The target is a peptidyl-prolyl cis-trans isomerase from Cystobacterineae.

Target sequence: MTFMERARAGEELFATFNTTEGRIVVRLFPQEAPKTVENFVGLATGEKPWTHPVTFEAMNGRPLYDGTLLFRCIKDFMVQGGDPTSRGNGGPGFRFEDEFQGGRSFDKKGVLAMGNTGPNTNGSQFFITAAPTPHLNNRHTIFGEVVEGQDVVDRIANELPKDSNDRPRRDVRIQTLTISTARP

Starting nanobody, numbered sequentially along the chain: QVQLVESGGGLVQPGGSLRLSCVASGFTSSELSLTSMGWFRQAPGKEREGLSLILADPGGYTSYSDSVKGRFTISRDNAKNTVYLQMNSLKPEDTAVYYCVALLYRDKTIKQYWGQGTQVTVSS

The two are predicted to dock like this:
Amino acid sequence: MTFMERARAGEELFATFNTTEGRIVVRLFPQEAPKTVENFVGLATGEKPWTHPVTFEAMNGRPLYDGTLLFRCIKDFMVQGGDPTSRGNGGPGFRFEDEFQGGRSFDKKGVLAMGNTGPNTNGSQFFITAAPTPHLNNRHTIFGEVVEGQDVVDRIANELPKDSNDRPRRDVRIQTLTISTARP
Amino acid sequence: QVQLVESGGGLVQPGGSLRLSCVASGFTSSELSLTSMGWFRQAPGKEREGLSLILADPGGYTSYSDSVKGRFTISRDNAKNTVYLQMNSLKPEDTAVYYCVALLYRDKTIKQYWGQGTQVTVSS
């Protein structure tokens, strides 16, 4: 079974962000956000095709997240990535609907959620919280939670130097983003 | 069969405007709902360059390359299965063959369909 098929079946899945600042492991919620998790694992593994936002080329079999930056990181808030351009305005060439039926909220840090530009505009961008952010409830699909490496998230958000656009002055790169069925 | 037919090219003076059209045929209605459309160009001796893309979704999200942003506008008329490229403030550097492209998500791949191209020449 592909990872997209496993997500569609509701199987427990984990995402490992191997970053230049350390390792972050997230448990995904395929039963609560099935379309979102299927999309995320498909883009992460290259199982899902996407369109490059700068060249407009079809990206078949090409993992989207590998080599991308955590390009916007804000103290006491979150770290954001998942843009193939790493500039904050890119996506995978498609959008899909929000999924709020899981009943989760931004009541704690370590929440993995989709970035967007309004209702039903999910693409590839995501963020991981470094603080409770309840003002985001019912505005961003929650699709996972940190199970390892919250200290890495917190340091990236709260301690690394940023420029005036909240971009880390030294690149924080997702070297690889891998999907697994193994429990940490 | 899927066909993309461009029109609206020609000779124009610097600073002028042109509107390109691309009529898509051979898609089912459900396929069109999954099809993003866009424009590429290729100048003599240069690599093909992506210019603009408009998504299939109801929001009609658009994107542009830096070389044309602010001067070119993509739009789509789904009732006519047609995508347009409004080109303003044209420069000699915009001289190229302009291609319509359709990107259809099918069977875990994106299939690309290309028109034959239309010549745009910007010359005084």

Every structure and outcome here reflects a computational model's view of the interface, and none was measured in a lab.

## Variant 1: Ser36 and Leu53

With the starting nanobody as the template, the first variant put leucine in place of Ser36 in CDR1 and isoleucine in place of Leu53 in CDR2. Ser36 had grazed the target's Gly93, while Leu53 had rested against its Phe56.

The pair ranked worse. The model could not place the binder reliably, so there were no new contacts to explain the drop.

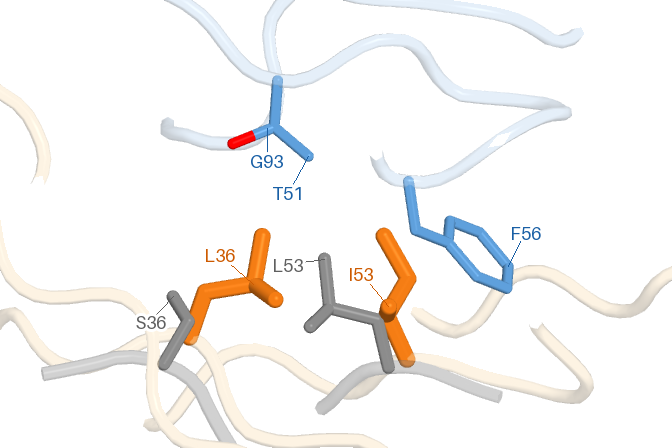
Leucine in place of Ser36 and isoleucine in place of Leu53 near target Phe56 and Gly93, with old side chains gray, new ones orange and target residues blue. Each close-up shows one of several predicted models, with close polar atoms joined by dashes; the description keeps to bonds found in a majority of the models.

## Variant 2: Lys108 and Ile110

CDR3 received phenylalanine in place of Lys108 and serine in place of Ile110. The lysine had formed a salt bridge with target Glu5. The isoleucine had nestled against target Pro49, Trp50 and Ala58, with a backbone hydrogen bond to Asn60.

By the model, this variant was far less likely to bind, and no trustworthy arrangement emerged. Losing either the charge pair or the hydrophobic side chain could have been responsible.

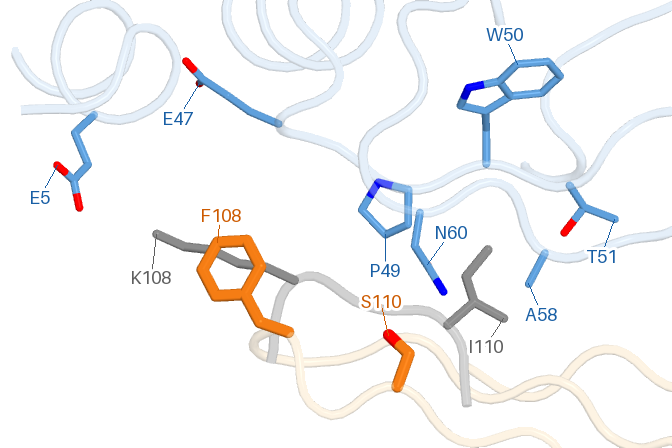
Phenylalanine at 108 and serine at 110, overlaid on the template's pose near target Glu5, Pro49, Trp50 and Ala58.

## Variant 3: Ser36 and Leu55

Next came isoleucine in place of Ser36 and phenylalanine in place of Leu55 in CDR2. Both old residues had met target Gly93, the serine only faintly.

The combination was predicted to be strongly deleterious and left the binder's position uncertain. Glycine lets neighbors approach the backbone closely, and two larger side chains may have crowded that spot.

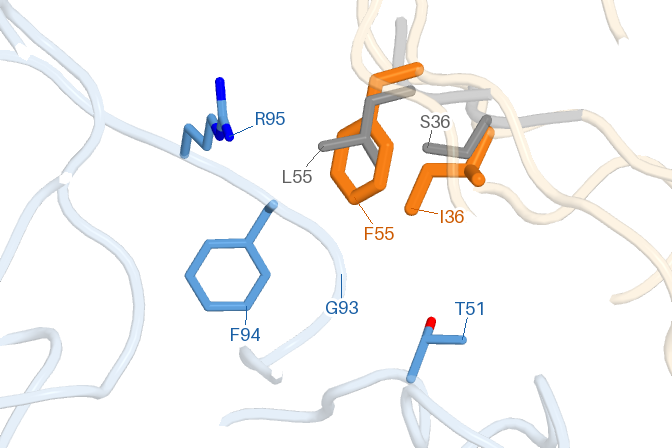
Isoleucine at 36 and phenylalanine at 55, superimposed on the template's pose beside target Gly93 and Phe94.

## Variant 4: Tyr61 and Leu103

This variant had threonine in place of Tyr61 in CDR2 and glutamine in place of Leu103 in CDR3. Tyr61 had leaned on target Arg95, and Leu103 had only brushed target Thr51 and Phe56.

It ranked better and became the template. Thr61 kept the contact with Arg95 and added a hydrogen bond. Gln103 hydrogen-bonded to Thr51 and to the backbone of Phe56, which the binder's Gln112 now bonded to as well. Satisfying these polar groups probably helped, though neither substitution could be credited alone.

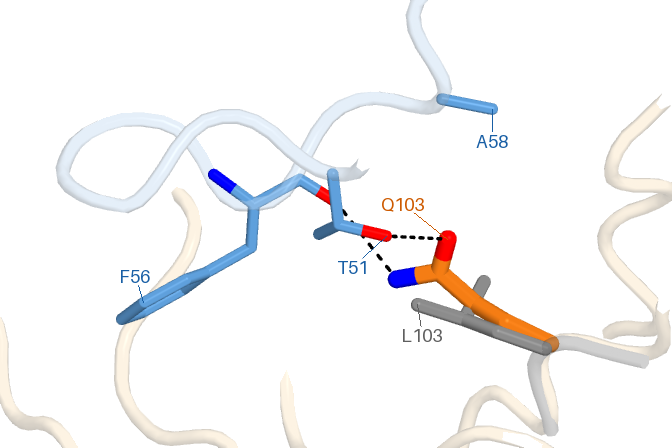
Glutamine in place of Leu103, with target Thr51, Phe56 and Ala58.

## Variant 5: Ser36

The only change was asparagine in place of Ser36, which had no consistent target contact in the new template.

The substitution was predicted to stabilize the complex greatly and was carried forward. Asn36 hydrogen-bonded to the backbone of target Gly93, its longer side chain apparently spanning a gap that serine could not. The gain came even though binder Thr109 stopped packing against target Asn60 and Gln112 lost its bond to Phe56. The leucine and isoleucine tried here earlier had no side-chain group able to make such a bond.

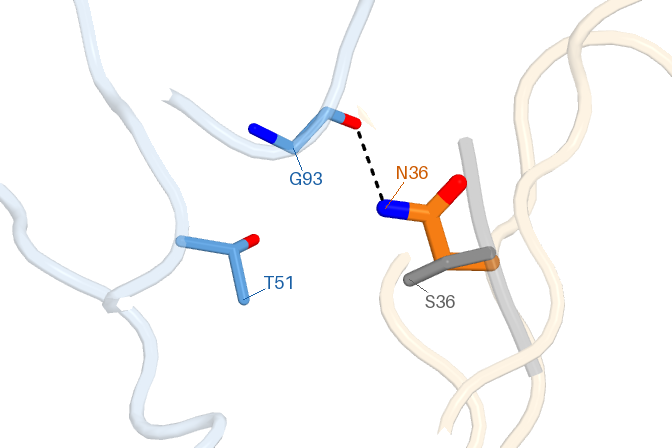
Asparagine in place of Ser36, near target Thr51 and Gly93.

## Variant 6: Ile110

Arginine in place of Ile110 altered the CDR3 residue that lay against target Pro49, Trp50 and Ala58.

The result ranked far worse. Arg110 retained the contacts with Pro49 and Ala58 and the backbone bond to target Asn60, but lost Trp50. This patch seemed to need a compact hydrophobic side chain, for which a long, charged one was a poor substitute.

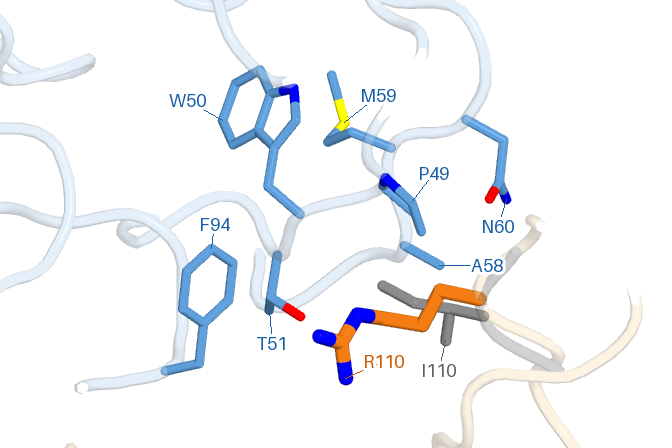
Arginine in place of Ile110, among target Pro49, Trp50, Ala58 and Asn60.

## Variant 7: Asp57, Arg106 and Gln112

CDR2 took glycine in place of Asp57, while CDR3 took threonine in place of Arg106 and serine in place of Gln112. Asp57 and Arg106 had skimmed target Arg95 and Pro49, respectively, and Gln112 had sat against target Ala58.

Together they were predicted to be neutral, and the template stayed. Gly57 had no stable contact, while Thr106 just reached Pro49 and Ser112 just reached Ala58. The old side chains probably contributed little in this template.

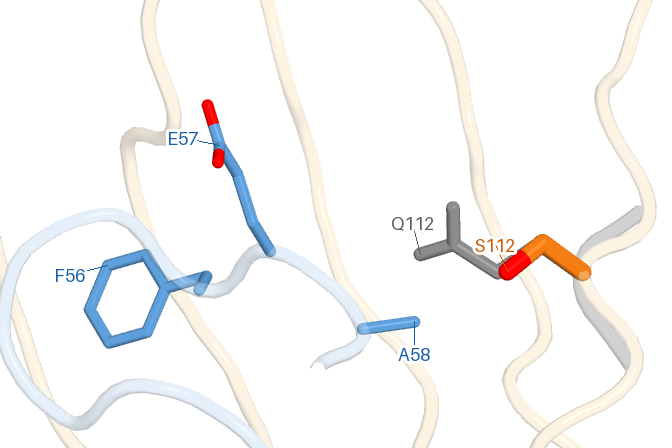
Serine in place of Gln112, alongside target Phe56, Glu57 and Ala58.

## Variant 8: Leu53 and Leu55

Here CDR2 carried phenylalanine in place of Leu53 and valine in place of Leu55. The leucines had covered target Phe56 and Gly93, respectively.

The model judged this variant far less likely to bind. Phe53 contacted target Thr51 as well as Phe56, and binder Thr109 settled against target Asn60 again, but Val55 hardly reached Gly93. The ring may have been too bulky, the valine too short, or both.

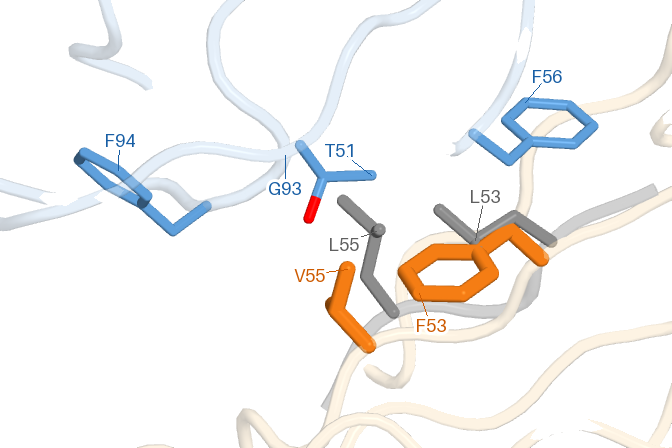
Phenylalanine at 53 and valine at 55, facing target Thr51, Phe56 and Gly93.

## Variant 9: Asp57, Thr61 and Tyr105

The substitutions were threonine in place of Asp57, valine in place of Thr61 and aspartate in place of Tyr105. In this template, the first two only grazed target Arg95. Tyr105, in CDR3, lay against target Pro49 and Phe94 and hydrogen-bonded to Thr51 and to the backbones of Thr51 and Pro92.

The set was predicted to destabilize the complex severely. Asp105 kept just a glancing contact with Pro49, Thr57 had no steady partner, and Val61 still grazed Arg95. Trading a well-connected ring for a short, charged side chain was a plausible cause, though it was not tested alone.

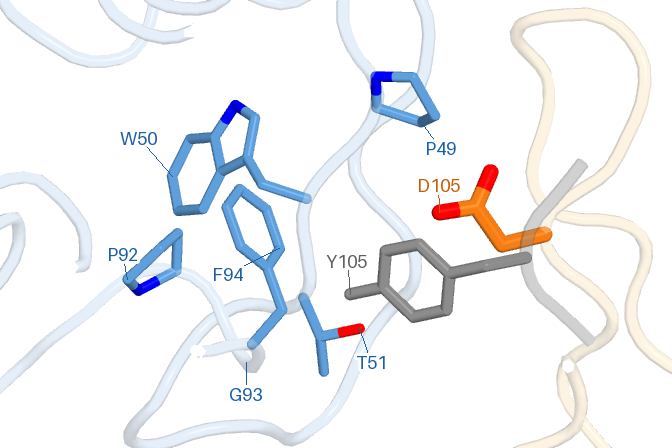
Aspartate in place of Tyr105, with target Pro49, Thr51, Pro92 and Phe94.

## Variant 10: Gln103, Tyr105 and Thr109

CDR3 received tyrosine in place of Gln103, histidine in place of Tyr105 and leucine in place of Thr109. Gln103 had hydrogen-bonded to target Thr51 and the Phe56 backbone, Tyr105 had held the network just described, and Thr109 had hydrogen-bonded to target Asn60.

This combination was predicted to be beneficial and became the template. Tyr103 pressed against Thr51 and Phe56 while preserving the backbone bond, and Leu109 rested on Asn60. His105 made only light contact with target Pro49, so the Tyr105 network was not indispensable. Better packing at 103 and 109 may have outweighed its loss.

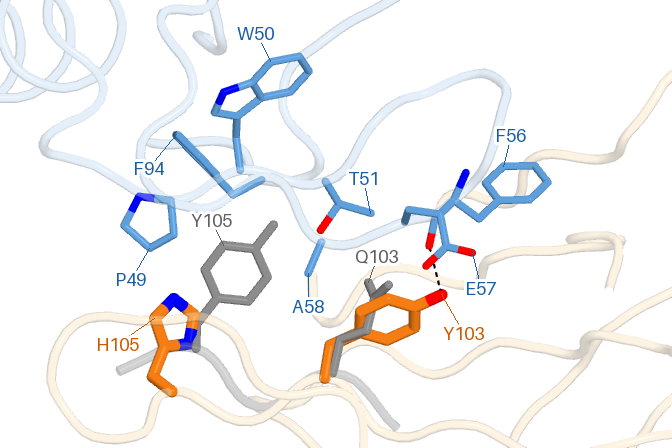
Tyrosine at 103 and histidine at 105, near target Pro49, Thr51 and Phe56.

## Variant 11: Leu53, Leu55 and Asp57

This variant combined tyrosine in place of Leu53, threonine in place of Leu55 and glycine in place of Asp57. The leucines still met target Phe56 and Gly93, and Asp57 now formed a salt bridge with target Arg95.

It ranked far worse, with no dependable placement of the binder. Disturbing both hydrophobic contacts and the charge pair probably left CDR2 with little grip.

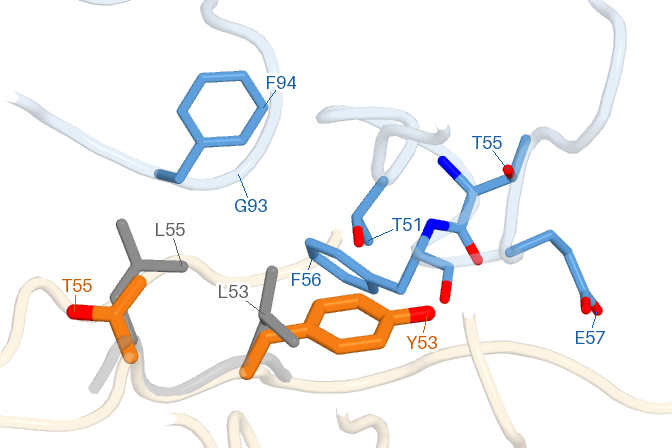
Tyrosine at 53 and threonine at 55, overlaid on the template's pose by target Phe56 and Gly93.

## Variant 12: Leu53

Lysine in place of Leu53 changed only the binder's CDR2 contact with target Phe56.

Binding became less likely, by the model. Lys53 lay against both Phe56 and Thr51 of the target and hydrogen-bonded to the latter, so the contacts alone did not explain the decline. The cost of partly burying a charge may have exceeded what they offered.

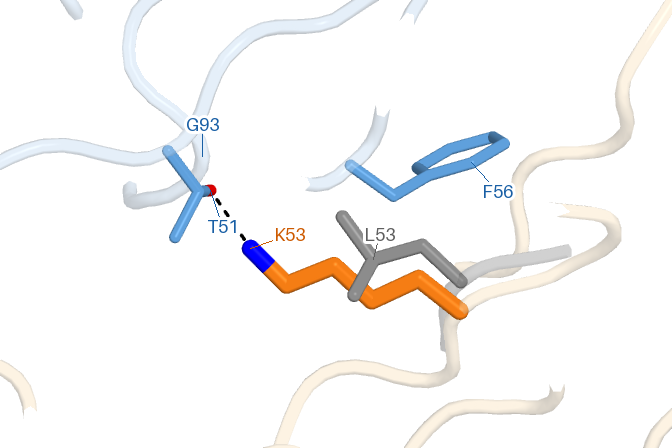
Lysine in place of Leu53, beside target Thr51 and Phe56.

## Variant 13: Leu109 and Ile110

Adjacent CDR3 positions took phenylalanine in place of Leu109 and asparagine in place of Ile110. Leu109 had touched target Asn60, and Ile110 the patch of Pro49, Trp50 and Ala58.

The prediction was strongly deleterious. Phe109 stayed on Asn60, while Asn110 gave up packing against Trp50 and hydrogen-bonded to its backbone and to target Thr51. Elsewhere, binder His105 settled onto Pro49, and Gln112 moved its backbone partner from target Ala58 to Phe56. As with arginine, the lost hydrophobic contact with Trp50 was a likely cause.

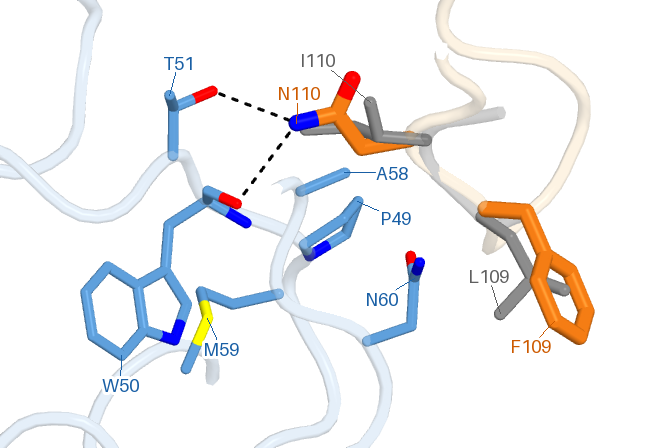
Phenylalanine at 109 and asparagine at 110, with target Trp50, Thr51 and Asn60.

## Variant 14: Leu53, Leu55 and Asp57 again

CDR2 was given valine in place of Leu53, proline in place of Leu55 and leucine in place of Asp57. Their target partners had been Phe56, Gly93 and Arg95, respectively.

The variant ranked far worse, and the binder shifted. Val53 still met Phe56, but Pro55 and Leu57 made no lasting contacts. Binder Asn36 also lost its bond to Gly93, and Tyr103 left target Thr51. Proline may have distorted the backbone, with effects beyond CDR2.

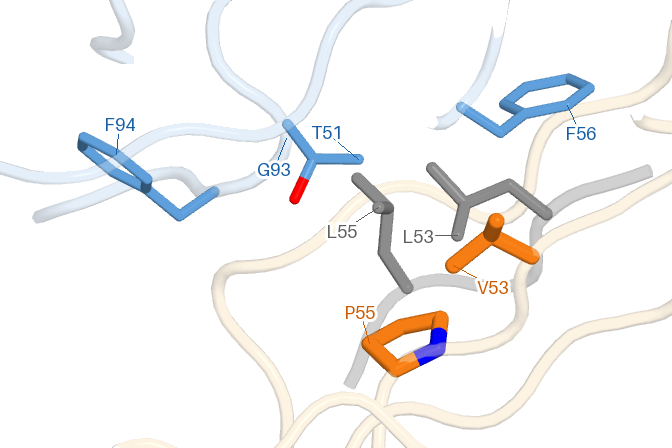
Valine at 53 and proline at 55, near target Thr51, Phe56 and Gly93.

## Variant 15: Thr61 and Ile110

Valine in place of Thr61 was paired with proline in place of Ile110. Thr61 had scarcely met target Arg95, whereas Ile110 had covered the target's Trp50 patch and made a backbone bond to Asn60.

The pair was predicted to destabilize the complex greatly, and the model settled on no reliable structure. Proline lacks a backbone amide hydrogen and constrains the chain, so it may have disrupted both the bond and the packing.

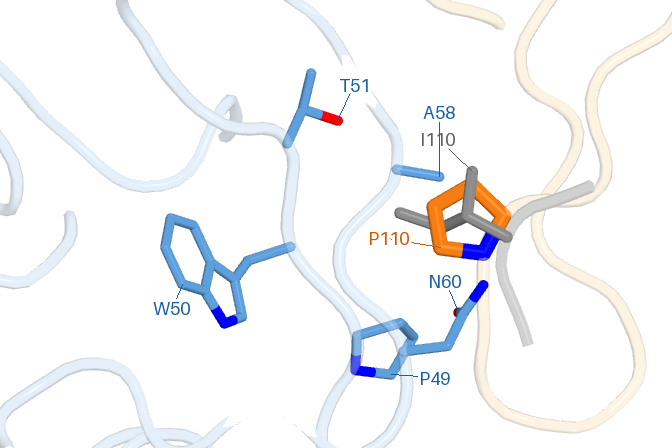
Proline in place of Ile110, superimposed on the template's pose near target Trp50, Ala58 and Asn60.

## Variant 16: Leu55, Ile110 and Gln112

The binder carried asparagine in place of Leu55, serine in place of Ile110 and valine in place of Gln112. Leu55 had contacted target Gly93, and Ile110 the Trp50 patch. Gln112 had rested on target Ala58, hydrogen-bonding to its backbone and to Glu57.

By the model, binding was far less likely, and the geometry was uncertain. Making two hydrophobic contact residues polar probably hurt, and valine could not supply glutamine's side-chain hydrogen bonds.

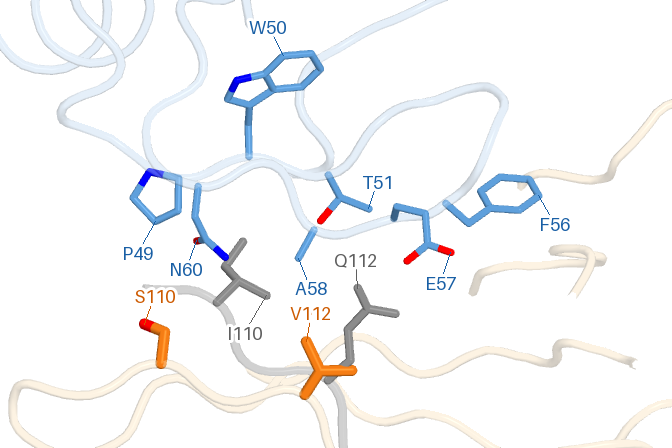
Serine at 110 and valine at 112, laid over the template's pose beside target Trp50, Glu57 and Ala58.

## Variant 17: Asp57, Leu109 and Ile110

This variant put glutamate in place of Asp57, valine in place of Leu109 and proline in place of Ile110. On the target, the old residues had engaged Arg95, Asn60 and the Trp50 patch, respectively.

It ranked far worse and could not be positioned with confidence. The first two substitutions were chemically mild, making proline the likeliest cause, although no variant isolated it.

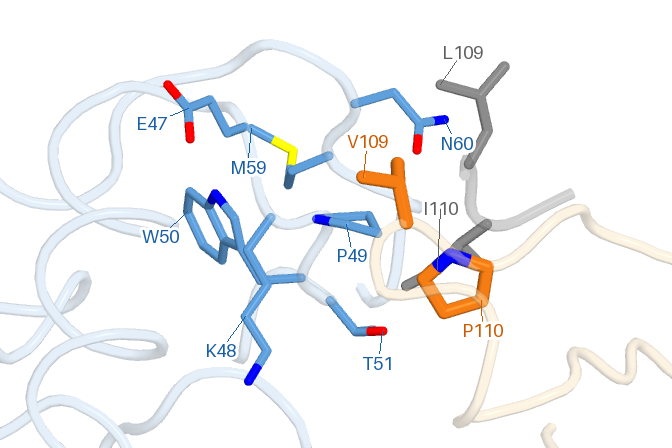
Valine at 109 and proline at 110, overlaid on the template's pose near target Pro49, Trp50 and Asn60.

## Variant 18: Leu55

Isoleucine in place of Leu55 moved the branch point of the side chain lying against target Gly93.

The substitution was predicted to be neutral and was not kept. Ile55 made the same contact, suggesting that size and hydrophobicity mattered more here than exact shape.

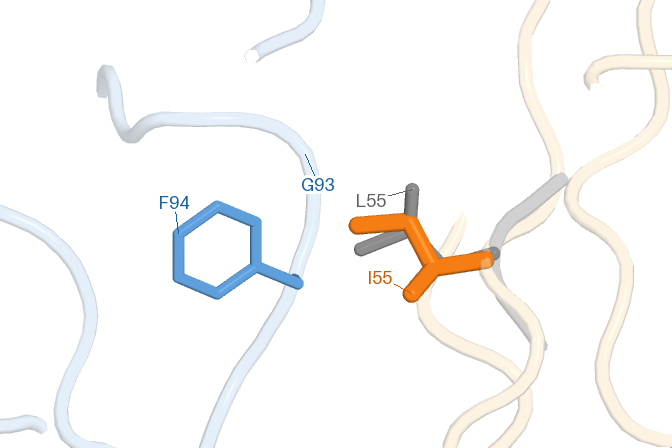
Isoleucine in place of Leu55, next to target Gly93 and Phe94.

## What the predictions favored

Variant 10 was the best overall, ranking far better than the start, with a confidently predicted interface. It carried Asn36, Thr61, Tyr103, His105 and Leu109.

Its sequence: QVQLVESGGGLVQPGGSLRLSCVASGFTSSELSLTNMGWFRQAPGKEREGLSLILADPGGTTSYSDSVKGRFTISRDNAKNTVYLQMNSLKPEDTAVYYCVAYLHRDKLIKQYWGQGTQVTVSS

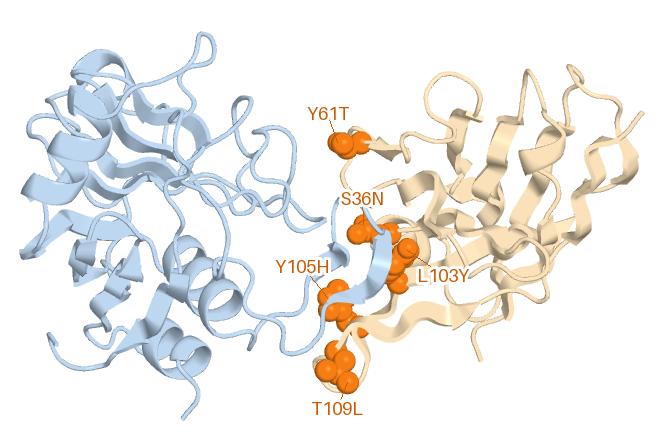
The whole final complex, with the target pale blue, the binder pale orange and side chains that differ from the start shown as orange spheres.

The predictions favored hydrophobic contacts at three spots on the target. Pro49, Trp50 and Ala58 were best served by the binder's Ile110, and every variant that replaced it ranked far worse. Target Phe56 was surrounded by binder Leu53, Tyr103 and the framework residues Phe40 and Ser63. Target Gly93 suited leucine or isoleucine at binder position 55.

Among polar contacts, the clearest predicted gain came from Asn36 reaching the backbone of target Gly93. Position 103 did well with glutamine or tyrosine, both of which bonded to the Phe56 backbone, though each arrived with other substitutions. Binder Arg48 and Asp57 formed salt bridges with target Glu57 and Arg95, respectively, while Leu109 met target Asn60 and Gln112 met Glu57 and Ala58. None of these supporting contacts was tested alone.

The predictions argued most directly against a positive charge at 53 or 110. Combinations that put small polar residues or proline at 110, aromatic rings at 53, or shorter or bulkier side chains at 55 also fared poorly. Extra hydrogen bonds did not rescue variants that gave up Leu53 or Ile110, so the favored approach was to keep those hydrophobic residues and add polar contacts around them.